Editing a minibinder against a tick PX domain protein

The target is a PX domain-containing protein from hard ticks (Ixodidae), and the sequence used here may cover just one domain. The site consists mainly of two loops and the start of a helix, where basic side chains lie among hydrophobic ones.

Target sequence: MDNTTFLDVNVRNPIIHHVKGDTHTSYDISIETNNSSFTMPRSTVRRRFSEFISLKNLLKELQPSLTPPRLPSKTLLKRFDDKFIEERRSGLETFLRNVLTEPLYLSNKSLHLFIQTSLTMKEIEGVVKGTEGTYIPESKPPIVLALHDEVFDEVG

Starting minibinder, 84 residues: MEEEELIKILDELAKKGNPELYDLLIKALQEASPKVTKEDFLEAVRIWEESDDDGPSVFVKIVFALLESEEEAKRFVELMRALL

In silico complex, binder last:
Amino acid sequence: MDNTTFLDVNVRNPIIHHVKGDTHTSYDISIETNNSSFTMPRSTVRRRFSEFISLKNLLKELQPSLTPPRLPSKTLLKRFDDKFIEERRSGLETFLRNVLTEPLYLSNKSLHLFIQTSLTMKEIEGVVKGTEGTYIPESKPPIVLALHDEVFDEVG
Amino acid sequence: MEEEELIKILDELAKKGNPELYDLLIKALQEASPKVTKEDFLEAVRIWEESDDDGPSVFVKIVFALLESEEEAKRFVELMRALL
């Protein structure tokens, strides 16, 4: 029968964090999916805009033949204006939805770690490049292949 | 510290949403350090835009490099605080 897969991604619930010396806005990334390539069928992870910048840069680095979608523009003095926050929220949602339509990005481990874990971007970069102590044990990131079938890294 | 104080001021000004703030910021910077040009300010903005920073921290560091003395930095922060 029809094995229709779906992937629903939303960026929601902007929150301004009043942290000393680092006031910023974060957003929920909500995922709902029946695609078994994703670790969790439902998840919510909070990310700030600079983490999206880091993701875009990492995606370009790991897939240099592709041009990642555009991110919303930055502003220094309107960062907490409600209209700007909403424009950014919508643009981040569009960015993720476009990234997730590209099979090469969809098979990219850094994308999955970004949307379904709370790992820092430094930790994510370390895992996918094999340079951090918290990395998955195998020398190459076979996760790109495993996202389309049952080929996972041979931990066991 | 003057950098941390300026970051707080910029965060508060961003919450208020004043559309003329860049002009006021340039004027305050030039009053604190008359040698600083509008081109210096625009370059600071450009460098910040290309950074991974989504807040004012990188911008503040660049601007304070333009204000080569603690006296200028204190004056700039005073002028910026007056905008609140």

All structures and binding changes described here are computed predictions, not experimental observations. Each mutant is made from the best design so far, called the incumbent, and compared with it.

1. Problem: Is predicted binding gained or reduced with A14D? Solution: Reduced. A14, in the binder's first helix, rests against target L77 and F80, whereas the mutant has no reliable bound arrangement. A carboxylate is probably costly to bury against these hydrophobic side chains. The starting design remains the incumbent.

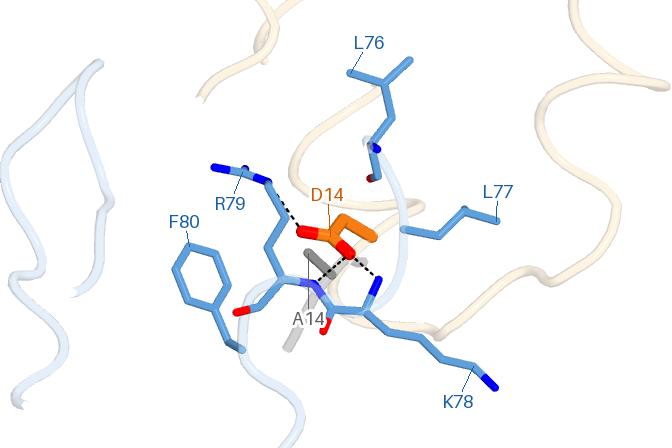
A14D is shown with the old side chain in gray, the new one in orange, and target residues including L77 and F80 in blue. These views use one predicted model apiece and draw its polar contacts as dashes; the discussion ignores those that don't recur across predictions.

2. Problem: Is D11E harmful or helpful? Solution: Harmful, the prediction suggests. Binder D11, in helix 1, hydrogen-bonds to target T23 and forms a salt bridge with target R79. The mutant cannot be placed with confidence. Glutamate keeps the charge, so its extra length is the likely difficulty.

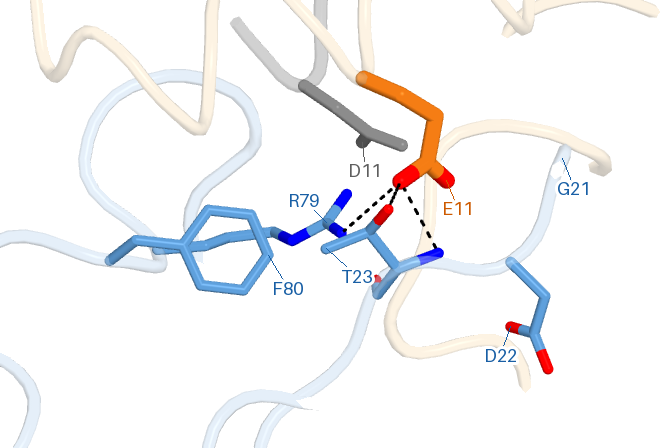
D11E is shown with target T23 and R79.

3. Problem: Is K8E likely to make the binder stickier toward the target? Solution: Yes, it is predicted to be stickier. Binder K8, in helix 1, has no lasting target contact, but E8 lies against target K20 and forms a salt bridge with it. Replacing a like charge with an opposite one plausibly outweighs the loss of a hydrogen bond between binder D11 and target T23. K8E is carried forward.

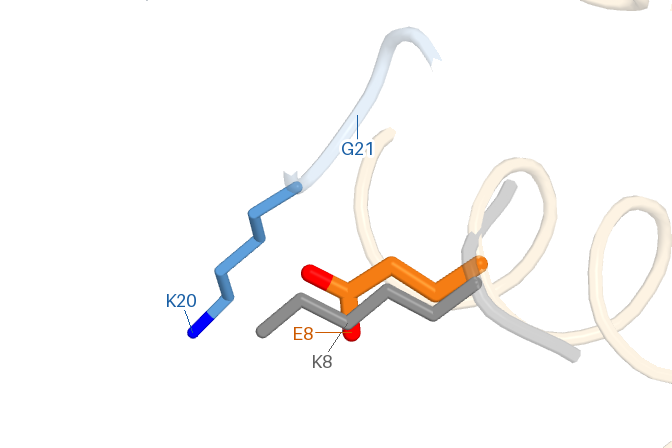
K8E is shown with target K20 and G21.

4. Problem: Does the W48Y mutant gain or lose affinity compared with the incumbent? Solution: It loses a great deal of predicted affinity. Binder W48, in helix 3, lies across target K74, T75 and L76, and its backbone hydrogen-bonds to K74. No dependable complex emerges with tyrosine, whose smaller ring may cover this loop too poorly.

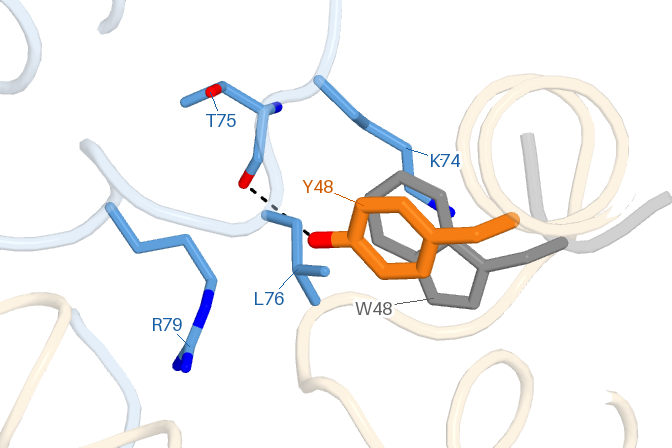
W48Y is shown with target K74, T75 and L76.

5. Problem: Is binding gained or reduced with S51R? Solution: Sharply reduced, by prediction. S51 sits in the binder loop between helices 3 and 4, with its backbone hydrogen-bonded to target K74. The mutant's placement is uncertain. Arginine may crowd the loop or repel the lysine.

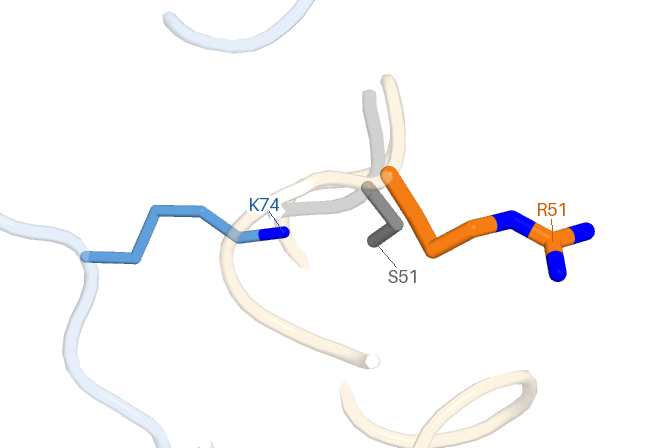
S51R is shown with target K74.

6. Problem: With E8 now in place, is D11E harmful or helpful? Solution: Harmful again in the model. In this incumbent, binder D11 touches target T23, hydrogen-bonds to its backbone and pairs with target R79. The mutant again lacks a trustworthy fit, suggesting that these contacts suit the shorter acid.

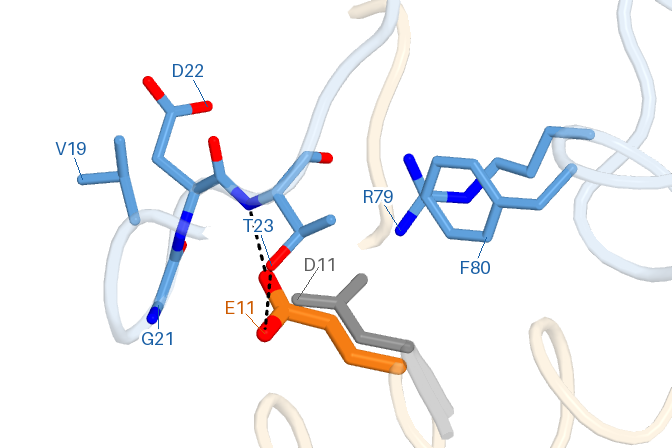
D11E is shown with target G21, T23 and R79.

7. Problem: Is D54W likely to make the binder stickier? Solution: No, it is expected to be far less sticky. Binder loop residue D54 forms a salt bridge with target R48 and nestles against target F49 and S50, hydrogen-bonding to both backbones and to the serine side chain. The mutant has no reliable placement. A bulky, uncharged indole presumably cannot reproduce this network.

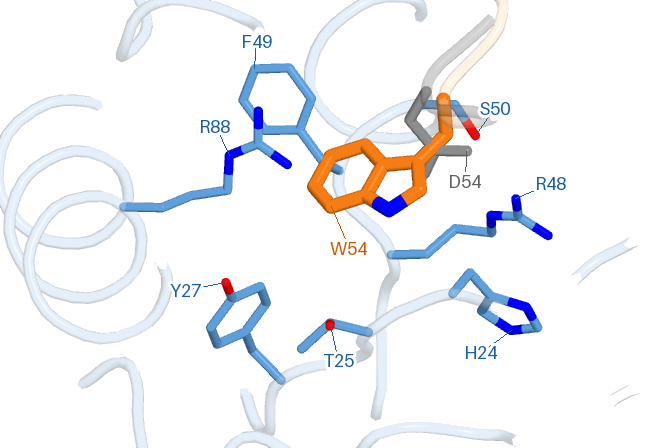
D54W is laid onto the earlier design's pose, with target R48, F49 and S50.

8. Problem: Does the P56Y mutant gain or lose affinity? Solution: It loses computed affinity. Binder P56, in helix 4, leans on target R79. Tyrosine keeps that contact, reaches target L76 and hydrogen-bonds to its backbone. Elsewhere, the backbone of binder D54 gains a hydrogen bond to R79, while binder A14 parts from target L77. These mostly added contacts do not explain the loss, though proline's rigidity may matter.

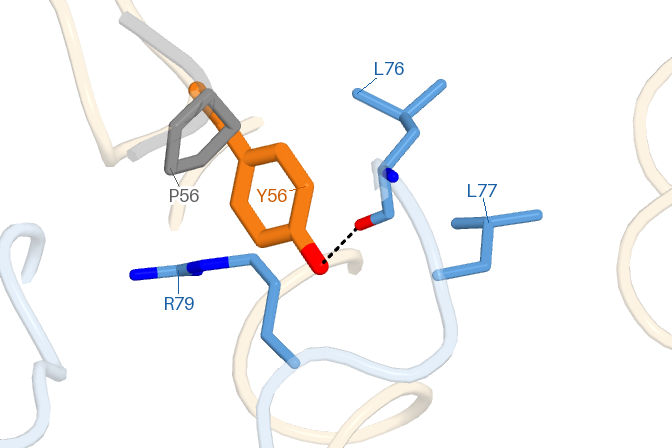
P56Y is shown with target L76, L77 and R79.

9. Problem: Is binding gained or reduced with D54N? Solution: Predicted binding is greatly reduced, and no convincing complex forms. Asparagine is about the size of aspartate and can still hydrogen-bond, but it cannot form the salt bridge to target R48. This points to the charge itself as important.

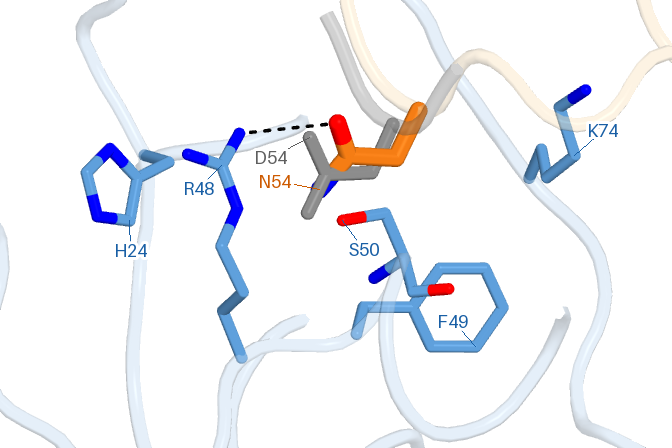
D54N is shown with target R48, F49 and S50.

10. Problem: Is D54P harmful or helpful? Solution: Very harmful, as modelled. Proline removes the carboxylate that engages target R48, F49 and S50, and the mutant's position is unresolved. It may also distort the binder loop, but lost charge is the feature it shares with tryptophan and asparagine here.

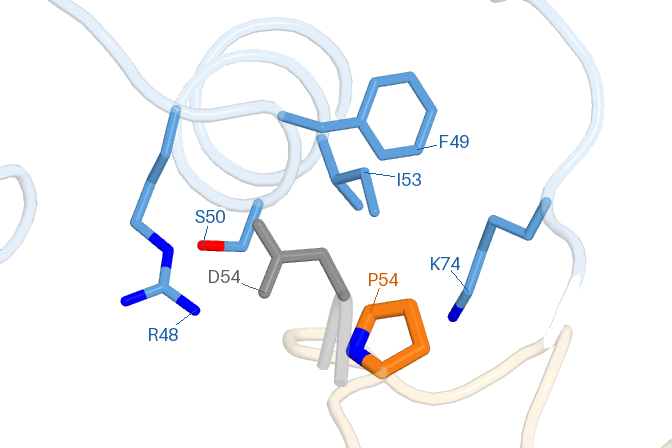
D54P is laid onto the earlier design's pose, with target R48, F49 and S50.

11. Problem: Is G55N likely to make the binder stickier? Solution: No, it is predicted to be much less sticky. Binder G55 only grazes target L76 and R79, yet the mutant cannot be placed reliably. Glycine may permit a bend or close approach that positions its loop neighbor D54.

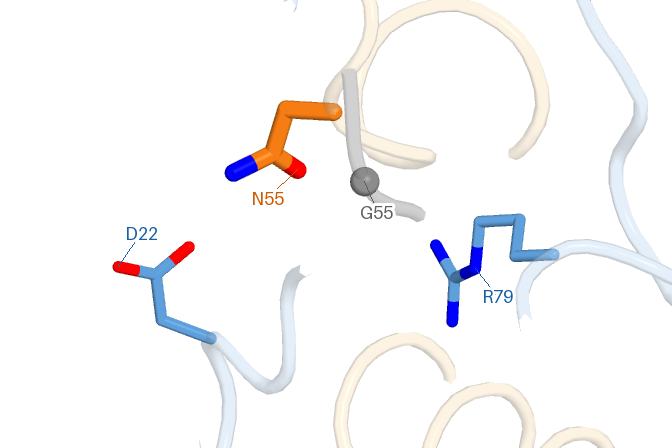
G55N is shown with target D22 and R79.

12. Problem: Does the Y22A mutant gain or lose affinity? Solution: It gains predicted affinity. Binder Y22, in helix 2, presses on target L76 and L77 and hydrogen-bonds to the L76 backbone, while alanine merely brushes L77. The contacts do not explain the gain, although removing the ring might let the target loop settle more comfortably. Y22A joins K8E in the incumbent.

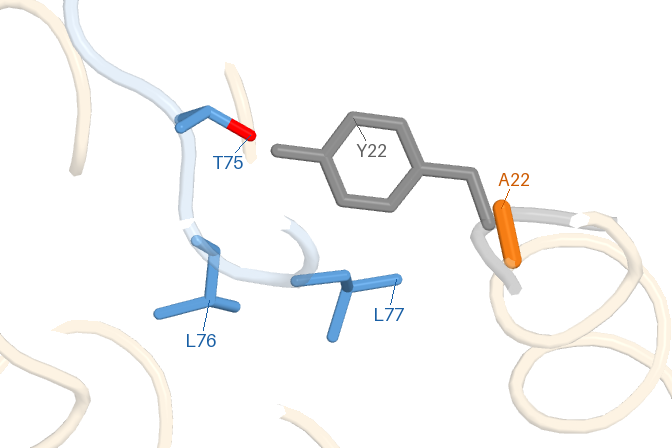
Y22A is shown with target T75, L76 and L77.

13. Problem: Is binding gained or reduced with S51D? Solution: Heavily reduced in the calculation. The backbone of binder S51 bonds to target K74, and an acid near that lysine might look attractive, but the mutant has no dependable fit. Since arginine also fares badly, local shape probably matters more than charge.

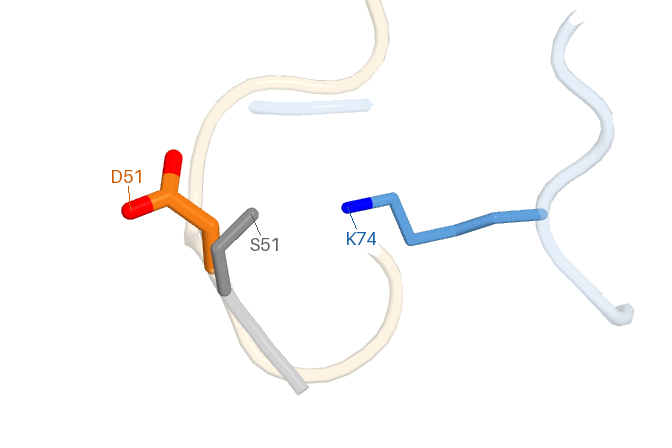
S51D is shown with target K74.

14. Problem: Is K15L harmful or helpful? Solution: Very helpful, according to the prediction. Binder K15, in helix 1, contacts target H18, T23 and F80 and hydrogen-bonds to H18. Leucine gives up that bond but keeps the same neighbors. It likely fits against the rings of H18 and F80 without the cost of partly burying a charge. K15L is carried forward with K8E+Y22A.

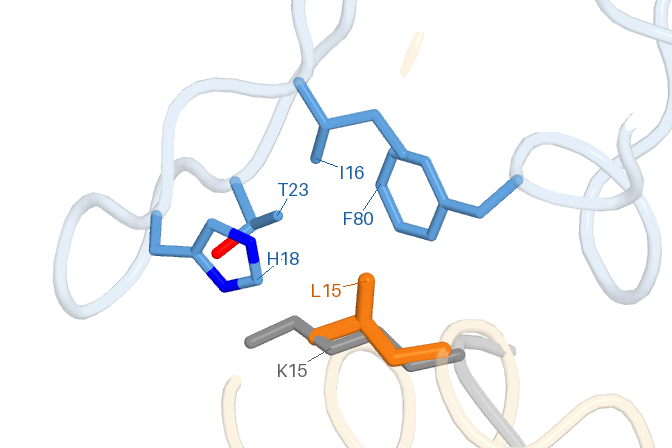
K15L is shown with target H18, T23 and F80.

15. Problem: Is W48E likely to make the binder stickier? Solution: No, it is computed to be far less sticky. The indole that covers target K74, T75 and L76 is gone, and no reliable complex remains. Any attraction to K74 seems a poor substitute for a broad ring, in keeping with the W48Y result.

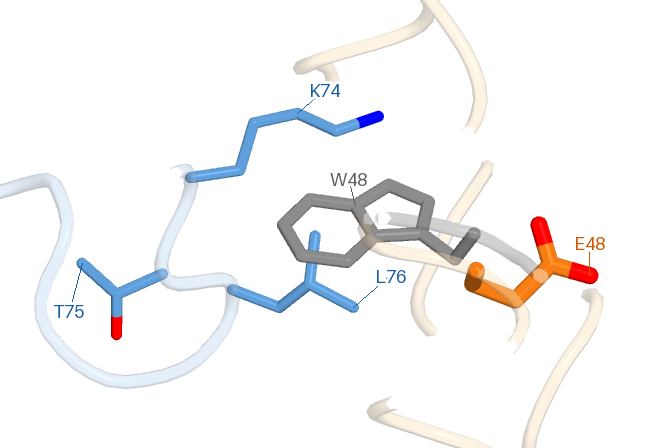
W48E is shown with target K74, T75 and L76.

16. Problem: Does the S51E mutant gain or lose affinity? Solution: It loses modelled affinity. In this incumbent, binder S51 hydrogen-bonds to target K74 through both backbone and side chain, while glutamate keeps only the backbone bond. Hydrogen bonds from the binder's E49 backbone to K74 and from binder D54 to target S50 also disappear. Small, neutral serine appears to keep the surrounding loop aligned.

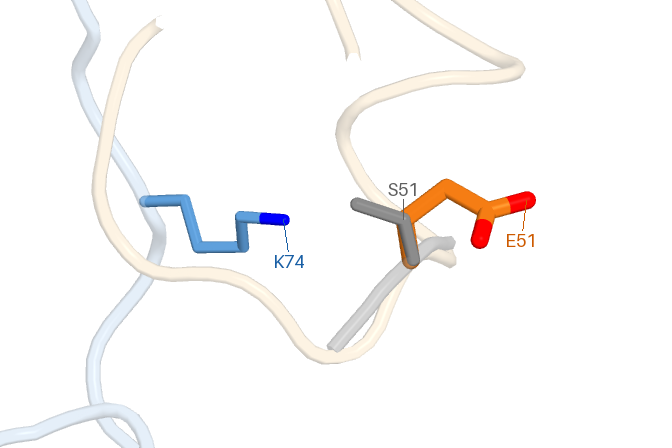
S51E is shown with target K74.

17. Problem: Is binding gained or reduced when D11E is added to K8E+K15L+Y22A? Solution: Predicted binding is reduced. Binder E11 touches target G21 and T23, hydrogen-bonding to the backbones of G21, D22 and T23 and to the T23 side chain. However, it lacks the salt bridge that D11 makes with target R79. The added bonds apparently do not repay that loss.

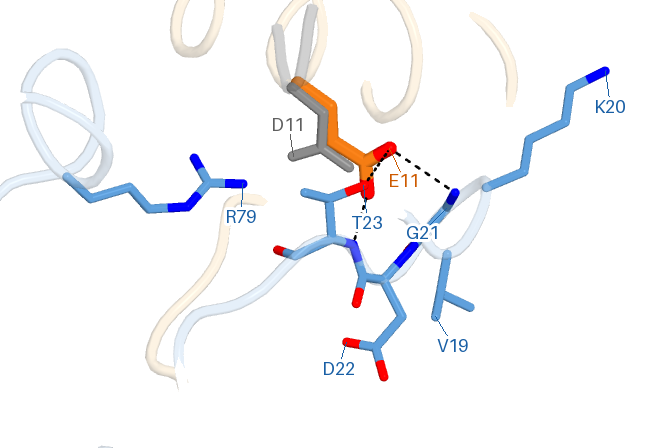
D11E is shown with target G21, D22, T23 and R79.

18. Problem: Is D52M harmful or helpful? Solution: Neither, as predicted binding is about the same. Binder loop residue D52 touches target I53 and hydrogen-bonds to target N57, whereas methionine lies against target I53 and S54. New packing may offset the lost bond. The incumbent keeps D52.

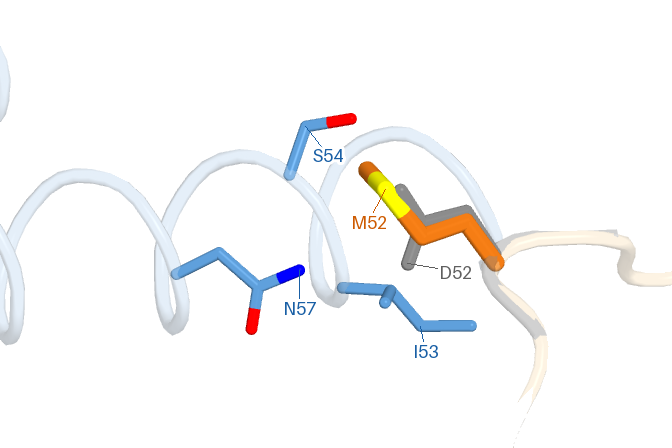
D52M is shown with target I53, S54 and N57.

The best design is K8E+K15L+Y22A, which has a confidently modelled interface and is predicted to bind far better than the start.

Final sequence: MEEEELIEILDELALKGNPELADLLIKALQEASPKVTKEDFLEAVRIWEESDDDGPSVFVKIVFALLESEEEAKRFVELMRALL

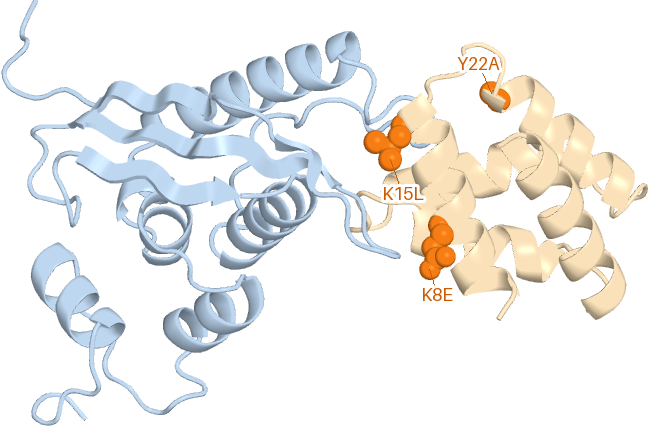
The whole final complex is shown with the target in pale blue, the binder in pale orange, and side chains that differ from the start as orange spheres.

What does this target want from a binder? Along binder helix 1, the predictions favor glutamate at position 8 beside target K20, although the final model shows packing there without the salt bridge. They favor aspartate over glutamate at 11 for pairing with target R79, alanine over an acid at 14, and leucine over lysine at 15 against target H18 and F80. In helix 2, alanine is preferred to tyrosine at 22, with binder L21 and L25 covering target L77.

Further along the binder, the predictions favor the large ring of W48 over target K74 to L76, a small serine at 51 beside K74, the negative charge of D54 at target R48, F49 and S50, and glycine at 55. Position 52 accepts either aspartate or methionine, while 56 does better with proline than tyrosine. The changes predicted to cost most, and so the ones to avoid, are shrinking W48, putting a charge at 51, removing the charge at 54 and replacing G55 with the larger asparagine.